How does a small helical protein grip a surface that mixes opposite charges with nonpolar groups? The site considered here, on a 16S rRNA (guanine1207-N2)-methyltransferase from Paracoccaceae, poses that problem. Lysine and arginine side chains of the target share a region with an acidic aspartate, while its loops present phenylalanine, proline and leucine.

Target sequence: MTNRDRLALAVESGSLVLPDGDLVVLRAEPGLFLDLVPDAICEQAFRPTFDTLARANRRVEARLPDGTRAAAVVVNLSRSRAENLGAIARGLGMLADGGRLVIAGSKADGVDSLTRQVGNALPADGSFVKSHGRVVWLDRPALLPDAVAEWSAAAQPRPNDDGFLTAPGMFSPEHADPGSRRLAAELPGRLSGRVADLGAGWGWLAAQALSSNPGVTELDLYEADALALDAARANVRDPRARFHWSDATSLAAGTTRYDAVIANPPFHHGRAAEPDIGAAFIAAAARILKPSGTLHLVANRQLPYEAPLAAAFRQVEKIGESGIYKVIRADRPASPRSASGRSARP

Starting binder, 93 residues: MTQREQYRAFLLAQIAELQAELEAGLTPDQREYFQAMMEKAGSPENLLNHIASTFPSEEVEEAFYDSLPDDVRAAMEEFIFFAEMVEELEEAQ

The predicted pose of the binder on its target:
Amino acid sequence: MTNRDRLALAVESGSLVLPDGDLVVLRAEPGLFLDLVPDAICEQAFRPTFDTLARANRRVEARLPDGTRAAAVVVNLSRSRAENLGAIARGLGMLADGGRLVIAGSKADGVDSLTRQVGNALPADGSFVKSHGRVVWLDRPALLPDAVAEWSAAAQPRPNDDGFLTAPGMFSPEHADPGSRRLAAELPGRLSGRVADLGAGWGWLAAQALSSNPGVTELDLYEADALALDAARANVRDPRARFHWSDATSLAAGTTRYDAVIANPPFHHGRAAEPDIGAAFIAAAARILKPSGTLHLVANRQLPYEAPLAAAFRQVEKIGESGIYKVIRADRPASPRSASGRSARP
Amino acid sequence: MTQREQYRAFLLAQIAELQAELEAGLTPDQREYFQAMMEKAGSPENLLNHIASTFPSEEVEEAFYDSLPDDVRAAMEEFIFFAEMVEELEEAQ
């Protein structure tokens, strides 16, 4: 069973009662809870989940407008404490006096210590504990404690150790990921023409690629997290850069073909184990490359990318292995074999 | 080895590294709770089912997490995250 919907169980058991009026759900996930509240106003910045919600005809935005009001707000926790406190502060800002804030999370999210910290400033009115996490709720007081403004301020985007704008909850927010640094070291003079960065994050790798390769004419940053992509727009000021909020694994061969793809793919999205996600990034790269194109990839050396690379490309070379990372160049994407038999010519 | 088996091995390697980090970062009293969790679970995929029973009460469990320095708490949460991923991977079979 992937995720048990603790919110649905809390509501169905009668432990959590949602007030009448508009319900906002931050970091909304498809599942049993949203089936109970089909008119909920959902926020979801992650494109694959956003698309699932949109296809199910949910009311969903990547980011709800400032000034959004609700009778209740559900905050689904991430694994970032500062991001979570910021989301709680934002949810409280949507509520009038007496409006209900609901916090839902797992032990992996740090829900126990987070809700204790929140409870020290805003005592809980109830809780529901199930499996590996909890749901906690409270009614908004007329006067919010000063801690709420501190949580909001601490969640704002700020320059990191590399001088790039990042916020809590982004991938590797304090500095460039070591894997991306390893890949960037192999790129000077290696890129020209049209380049795609799959899973670009807040833009560090793309910035290095642009600065070290004057032959690049355009670089398309594909990022599934709308907030990371907004940071990438602020960080990557080079006029050759283009920004796309998209699920890179769903990219199809179109009229635009790339001379090169660079990638530091994730090994999971959200909480689910995704053994095939790296293979999906590799396959997407092969689909969007020109027949002469090259993929430049970095990954943890233990991740199982050799078979997918060999299936998708005619030449695969490990050009470096350092610490826990491998850097791979894959050349000339393989053409799919047609069922009606395009024969090779002698 | 299948791609799924290699991915599982990767997750277990992350768990082993985090376990070593936690063993170094926990106080002796905190380490006793952590070691009891691991012993009760027997393996990472069972960890989440045995966390609560490791503690005499919910209040003691909450105090345990609150007592951790920020970097140690982050490592504990990441450890639990990878354990949850292994559990989900096993259930999907």

All structures and binding effects described here are inferred by computation, not observed in experiments. Each step makes a substitution in the template, meaning the best design so far, and is compared with it.

## Step 1: Tyrosine 7

Is Y7→V predicted to be deleterious to binding? Yes, deleterious. In helix 1, the binder's Y7 lies against the target's A273, E274 and P275 and hydrogen-bonds to the backbone of F267 and E274. The valine variant cannot be placed reliably on the target. Valine is short and has no hydroxyl, so it probably supplies neither the reach nor the hydrogen bonding.

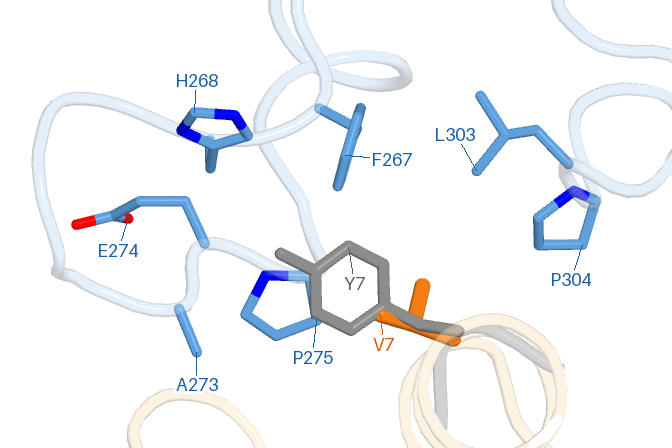
Y7→V near the target's F267, E274 and P275, with the old side chain gray, the new one orange and target residues blue. Only one of the repeated predictions is pictured each time, with dashes for its possible hydrogen bonds; the text goes by what most predictions agree on, which may be fewer bonds.

## Step 2: Glutamate 58

Say we engineer E58→R into the binder: is the forecast a gain, a loss or no real change? A loss. E58, in helix 4, forms a salt bridge with the target's R134. Arginine rests against the target's V129 but brings a positive charge close to R134. Turning attraction into repulsion likely costs more than the new packing returns.

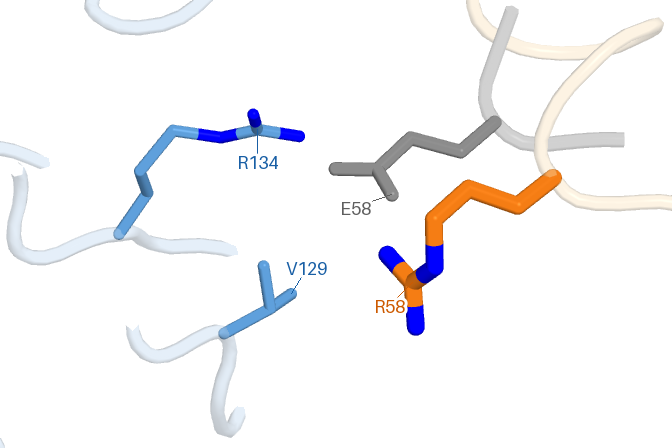
E58→R with the target's V129 and R134.

## Step 3: Phenylalanine 82

Is the F82→E variant predicted to improve on the template? No, it is a step backward. The binder's F82, in helix 5, packs against the target's F267, and with glutamate the modelled arrangement becomes uncertain. A carboxylate prefers water or a positive partner, making it a plausible misfit beside an aromatic ring.

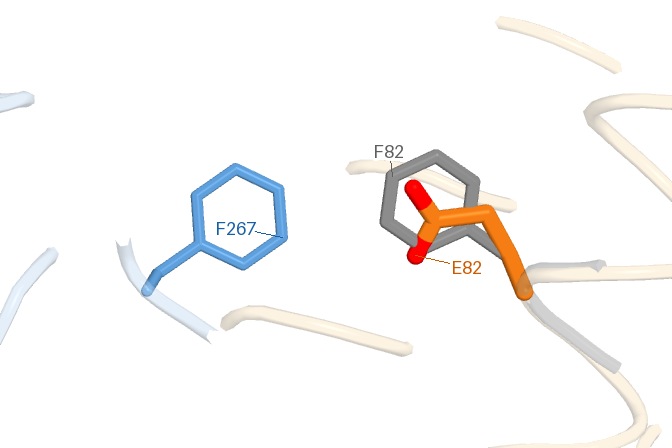
F82→E beside the target's F267.

## Step 4: Glutamine 14

Is this binder improved by Q14→G? It appears not; predicted binding hardly changes. Q14, in helix 1, only grazes the target's N300 and Q302, and glycine makes no lasting contact. Elsewhere, the binder's R73 gains a hydrogen bond to the target's S113. The glutamine seems to contribute little, and the template keeps it.

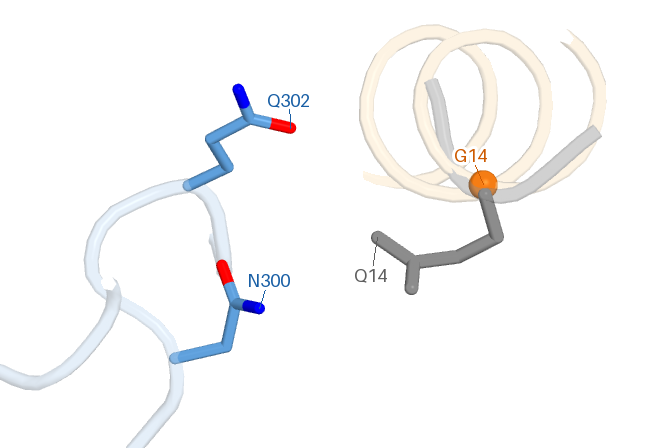
Q14→G near the target's N300 and Q302.

## Step 5: Phenylalanine 10

Would the F10→N variant be expected to bind less well than the template? Yes, much weaker binding is predicted. From helix 1, F10 nestles among the target's F267, N300, Q302 and L303. With asparagine, no dependable binding geometry emerges. A small polar amide presumably cannot replace the broad nonpolar face of the ring.

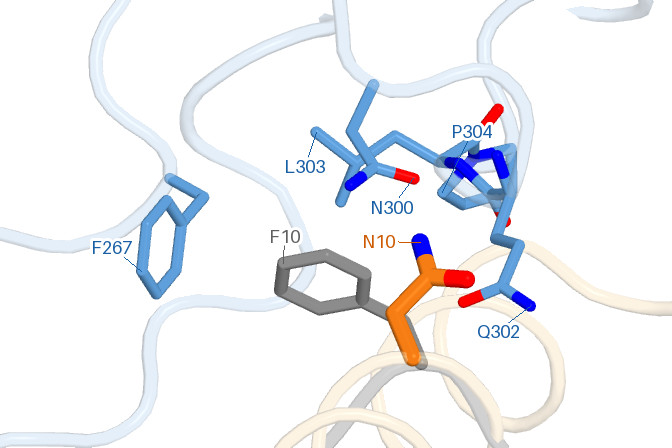
F10→N, with the variant laid onto the earlier design's pose, near the target's F267, N300, Q302 and L303.

## Step 6: Glutamate 91

Judge the E91→D variant: does predicted binding drop? No, it holds steady. Near the end of helix 5, neither residue keeps in contact with the target. Shortening a side chain outside the interface while preserving its charge would be expected to matter little. The template retains E91.

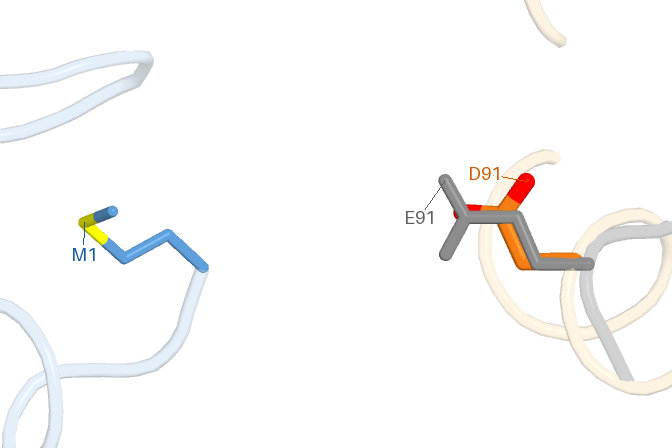
E91→D with the target's M1.

## Step 7: Phenylalanine 10 again

Is F10→M deleterious to modelled binding? Yes, severely. The binder gives up the ring that meets the target's F267, N300, Q302 and L303, and again its placement is unreliable. Methionine is nonpolar, but it is also slender and flexible. Together with the asparagine result, this suggests that the position needs a flat, rigid shape as well as hydrophobicity.

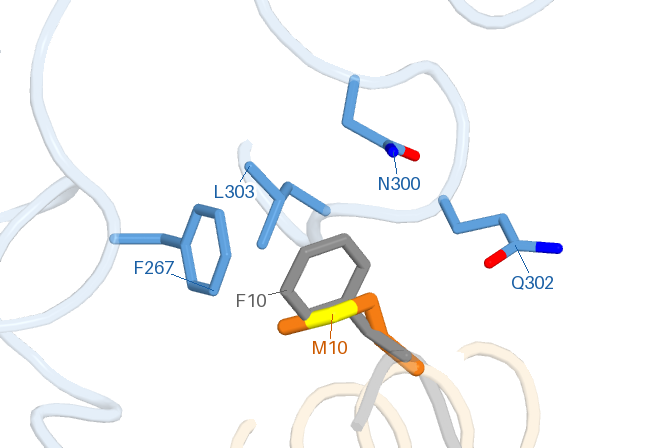
F10→M among the target's F267, N300, Q302 and L303.

## Step 8: Glutamate 62

Say we put E62→T into the binder: should we expect a gain, a loss or no real change? No real change. E62, in helix 4, forms salt bridges with the target's R116 and R134, but also presses against its negatively charged D112. Threonine simply packs against R116. Lost attraction and relieved repulsion may roughly cancel. The template keeps E62.

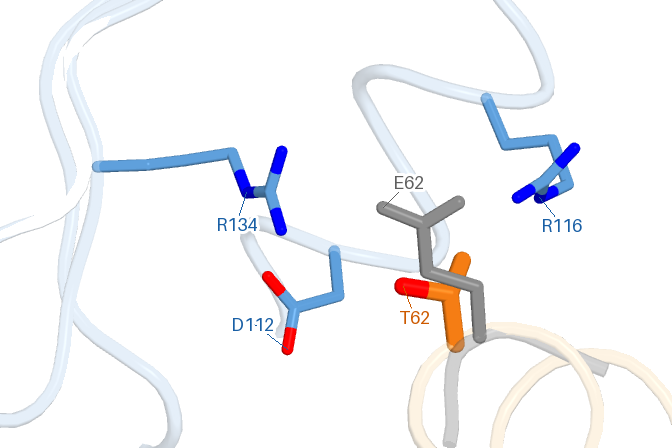
E62→T with the target's D112, R116 and R134.

## Step 9: Aspartate 66

Is the D66→T variant predicted to be an improvement on the template? Yes, a large one. D66, in helix 4, packs against the target's R116 and forms a salt bridge with it, whereas threonine only brushes S113 and R116. The binder's nearby E62 also loses both its unfavorable approach to the target's D112 and its salt bridge with R134.

Thinning out a cluster of acidic residues may let the helix settle more comfortably, though the contacts alone do not explain so large a gain. T66 is carried forward in the new template.

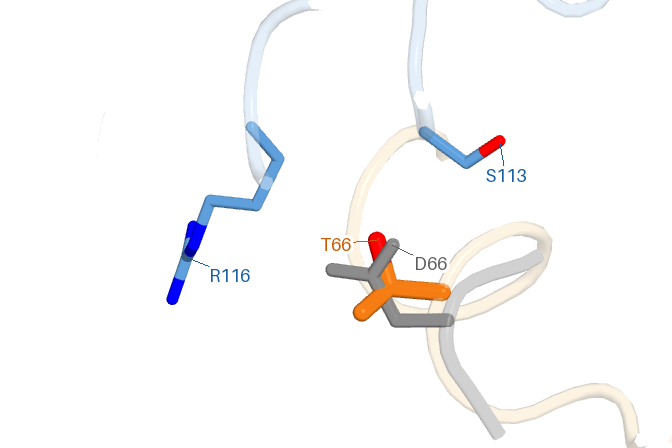
D66→T near the target's S113 and R116.

## Step 10: Another residue at position 10

Is the binder improved by F10→R? It appears not; predicted binding worsens sharply. Arginine brings length and charge to the spot where phenylalanine packs against the target's F267 and L303, and the complex has no trustworthy pose. Polar, flexible nonpolar and charged replacements have all fared badly here, which points to the aromatic ring itself.

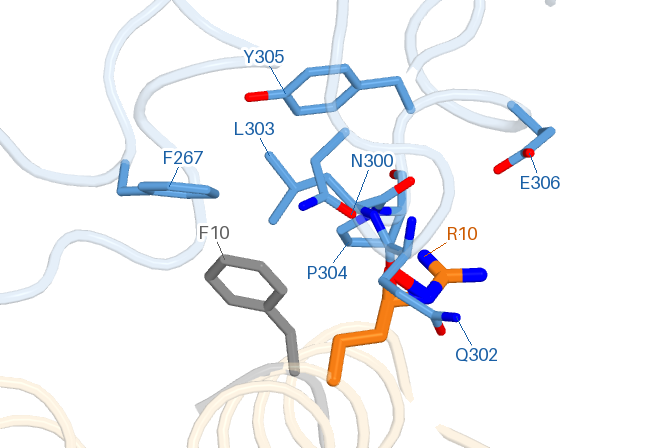
F10→R with target residues including F267, N300, Q302 and L303.

## Step 11: Alanine 13

Would weaker binding be expected from A13→S? No, comparable binding is predicted. A13, in helix 1, makes only glancing contact with the target's Q302, and serine adds a hydrogen bond to it. Such a bond may merely replace those that both groups could make with water. The template keeps alanine.

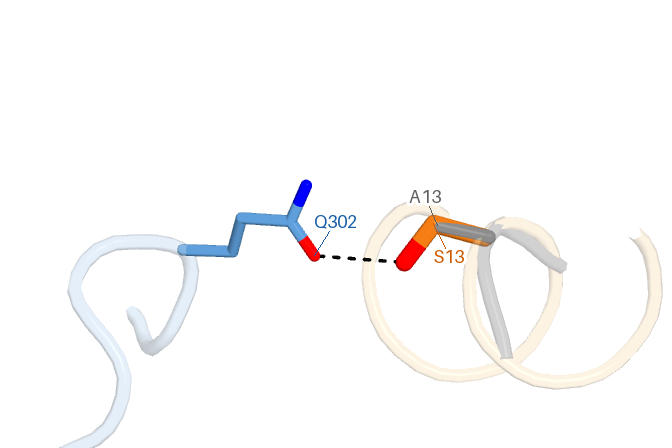
A13→S beside the target's Q302.

## Step 12: Arginine 73

Judge the R73→I variant: does computed binding drop? Yes, steeply. R73, in helix 5, sits close to the like-charged R81 of the target, while isoleucine just skims S113. The binder's E62 loses its salt bridge with the target's R116. In exchange, its T66 packs against R116, its E78 pairs with the target's R79, and its E61 is no longer close to the target's D112.

Several of these changes look helpful, so the contacts leave the loss unexplained. An apparent repulsion is not sufficient reason to replace a residue.

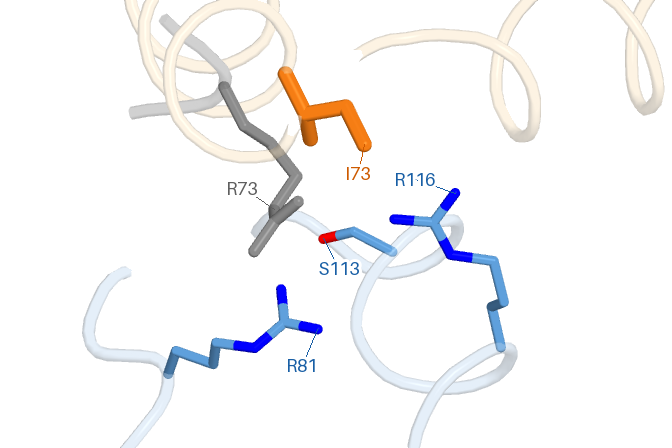
R73→I with the target's R81, S113 and R116.

## Step 13: Glutamine 14 again

Is Q14→H expected to be deleterious? Yes, it is. Histidine gives up the binder's faint contact with the target's Q302. The binder's L11, F81 and M85 gain packing against the target's F267, A108 and A272, respectively, but its E88 loses a hydrogen bond to the backbone of the target's A273. Since glycine was tolerated, the cost probably comes from accommodating histidine rather than from losing glutamine.

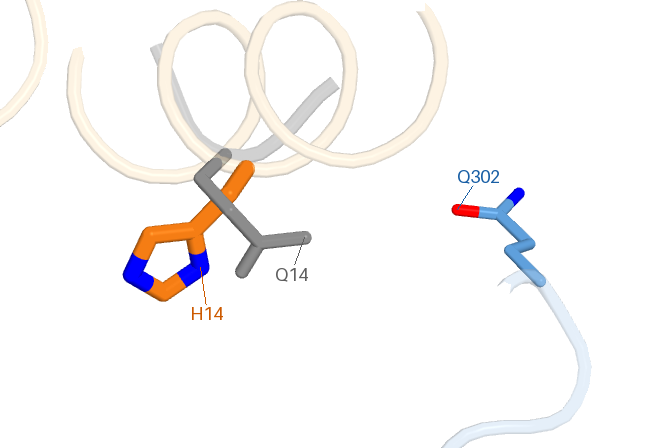
Q14→H near the target's Q302.

## Step 14: Leucine 48

Say we engineer L48→Y: does the model give a gain, a loss or no real change? A loss. In helix 3, both residues pack against the target's H132 and hydrogen-bond to it through their backbone. The differences lie elsewhere. The binder's I51 leaves the target's K107, and its E88 leaves A272 and A273. Meanwhile, the binder's E61 and Y65 gain packing against K107, and its T66 against the target's S113. The larger ring may nudge the binder into a less favorable fit.

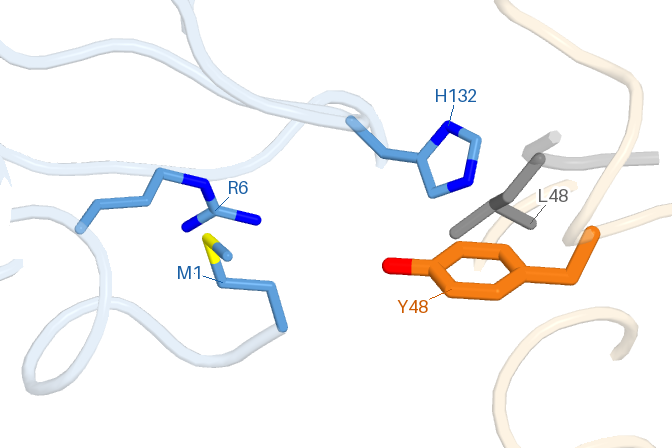
L48→Y with the target's H132, R6 and M1.

## Step 15: Glutamate 62 again

Is the E62→V variant predicted to improve on the template? Yes, it is an improvement. In this template, the binder's E62 packs against the target's R116 and forms a salt bridge with it. Valine packs against both R116 and D112. Farther away, the binder's Q3 trades hydrogen bonds to the target's P275 backbone and D276 for packing against P308.

A compact nonpolar group may suit the carbon portions of R116 and D112. The similarly shaped threonine was neutral, but it was tried with D66 present, so either its hydroxyl or that background could explain the difference. V62 joins T66 in the template.

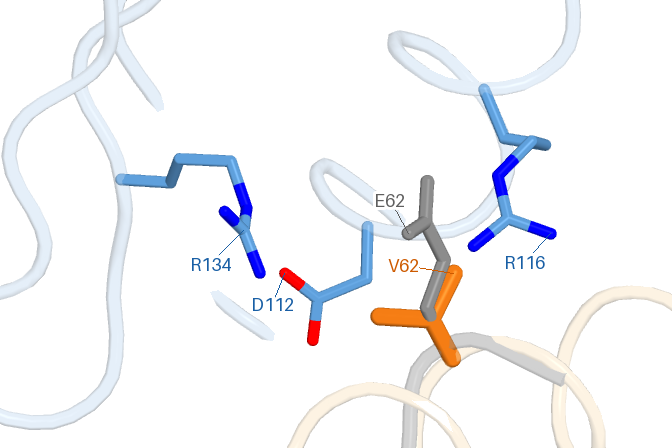
E62→V with the target's D112, R116 and R134.

## Step 16: Glutamate 61

Is the binder improved by E61→T? It appears not; predicted binding becomes much worse. E61, in helix 4, forms a salt bridge with the target's K107 despite lying near D112. Threonine scarcely reaches either, and the binder's Y65 loses its packing against D112. Here the attraction to lysine seems to outweigh the neighboring repulsion.

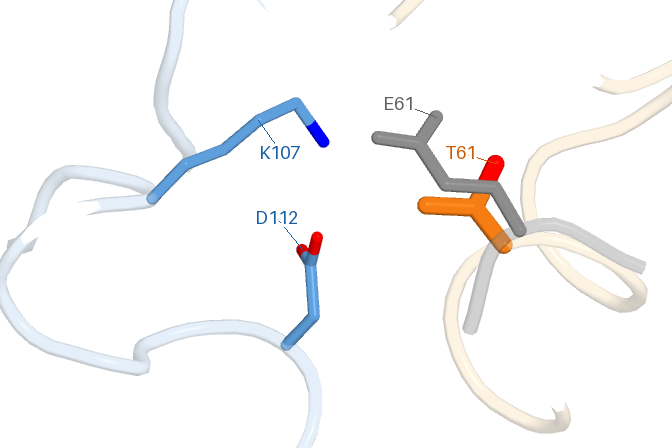
E61→T near the target's K107 and D112.

## What this target asks of a binder

The best design carries D66→T + E62→V and is predicted to bind far better than the start, with a confidently modelled interface.

Final sequence: MTQREQYRAFLLAQIAELQAELEAGLTPDQREYFQAMMEKAGSPENLLNHIASTFPSEEVEVAFYTSLPDDVRAAMEEFIFFAEMVEELEEAQ

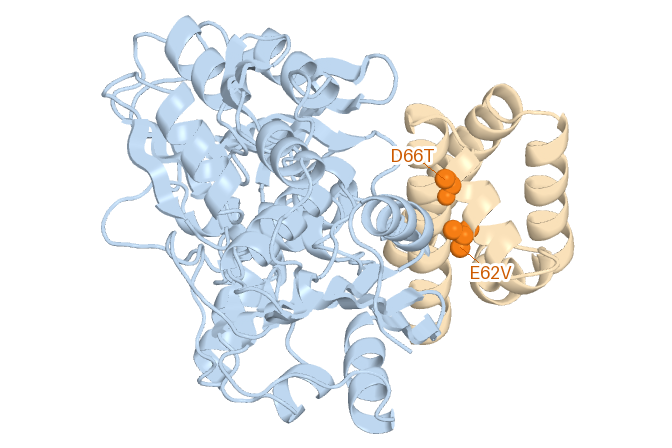
The final complex, with the target pale blue, the binder pale orange and the side chains that differ from the start as orange spheres.

The predictions favor aromatic side chains at binder positions 7, 10 and 82, around the target's F267. Tyrosine at 7 also supplies hydrogen bonds to the target's backbone, and position 10 is especially sensitive to losing phenylalanine. The binder's I80, F81, M85 and L89 add packing in the model, though no step tests them.

Along helix 4, the predictions favor glutamates at 58 and 61, facing the target's R134 and K107, but compact uncharged residues near its R116: valine at 62 and threonine at 66. They argue against a positive charge at 58, isoleucine in place of R73, and introducing histidine at 14 or tyrosine at 48. The small changes tried at 13 and 91 make little predicted difference.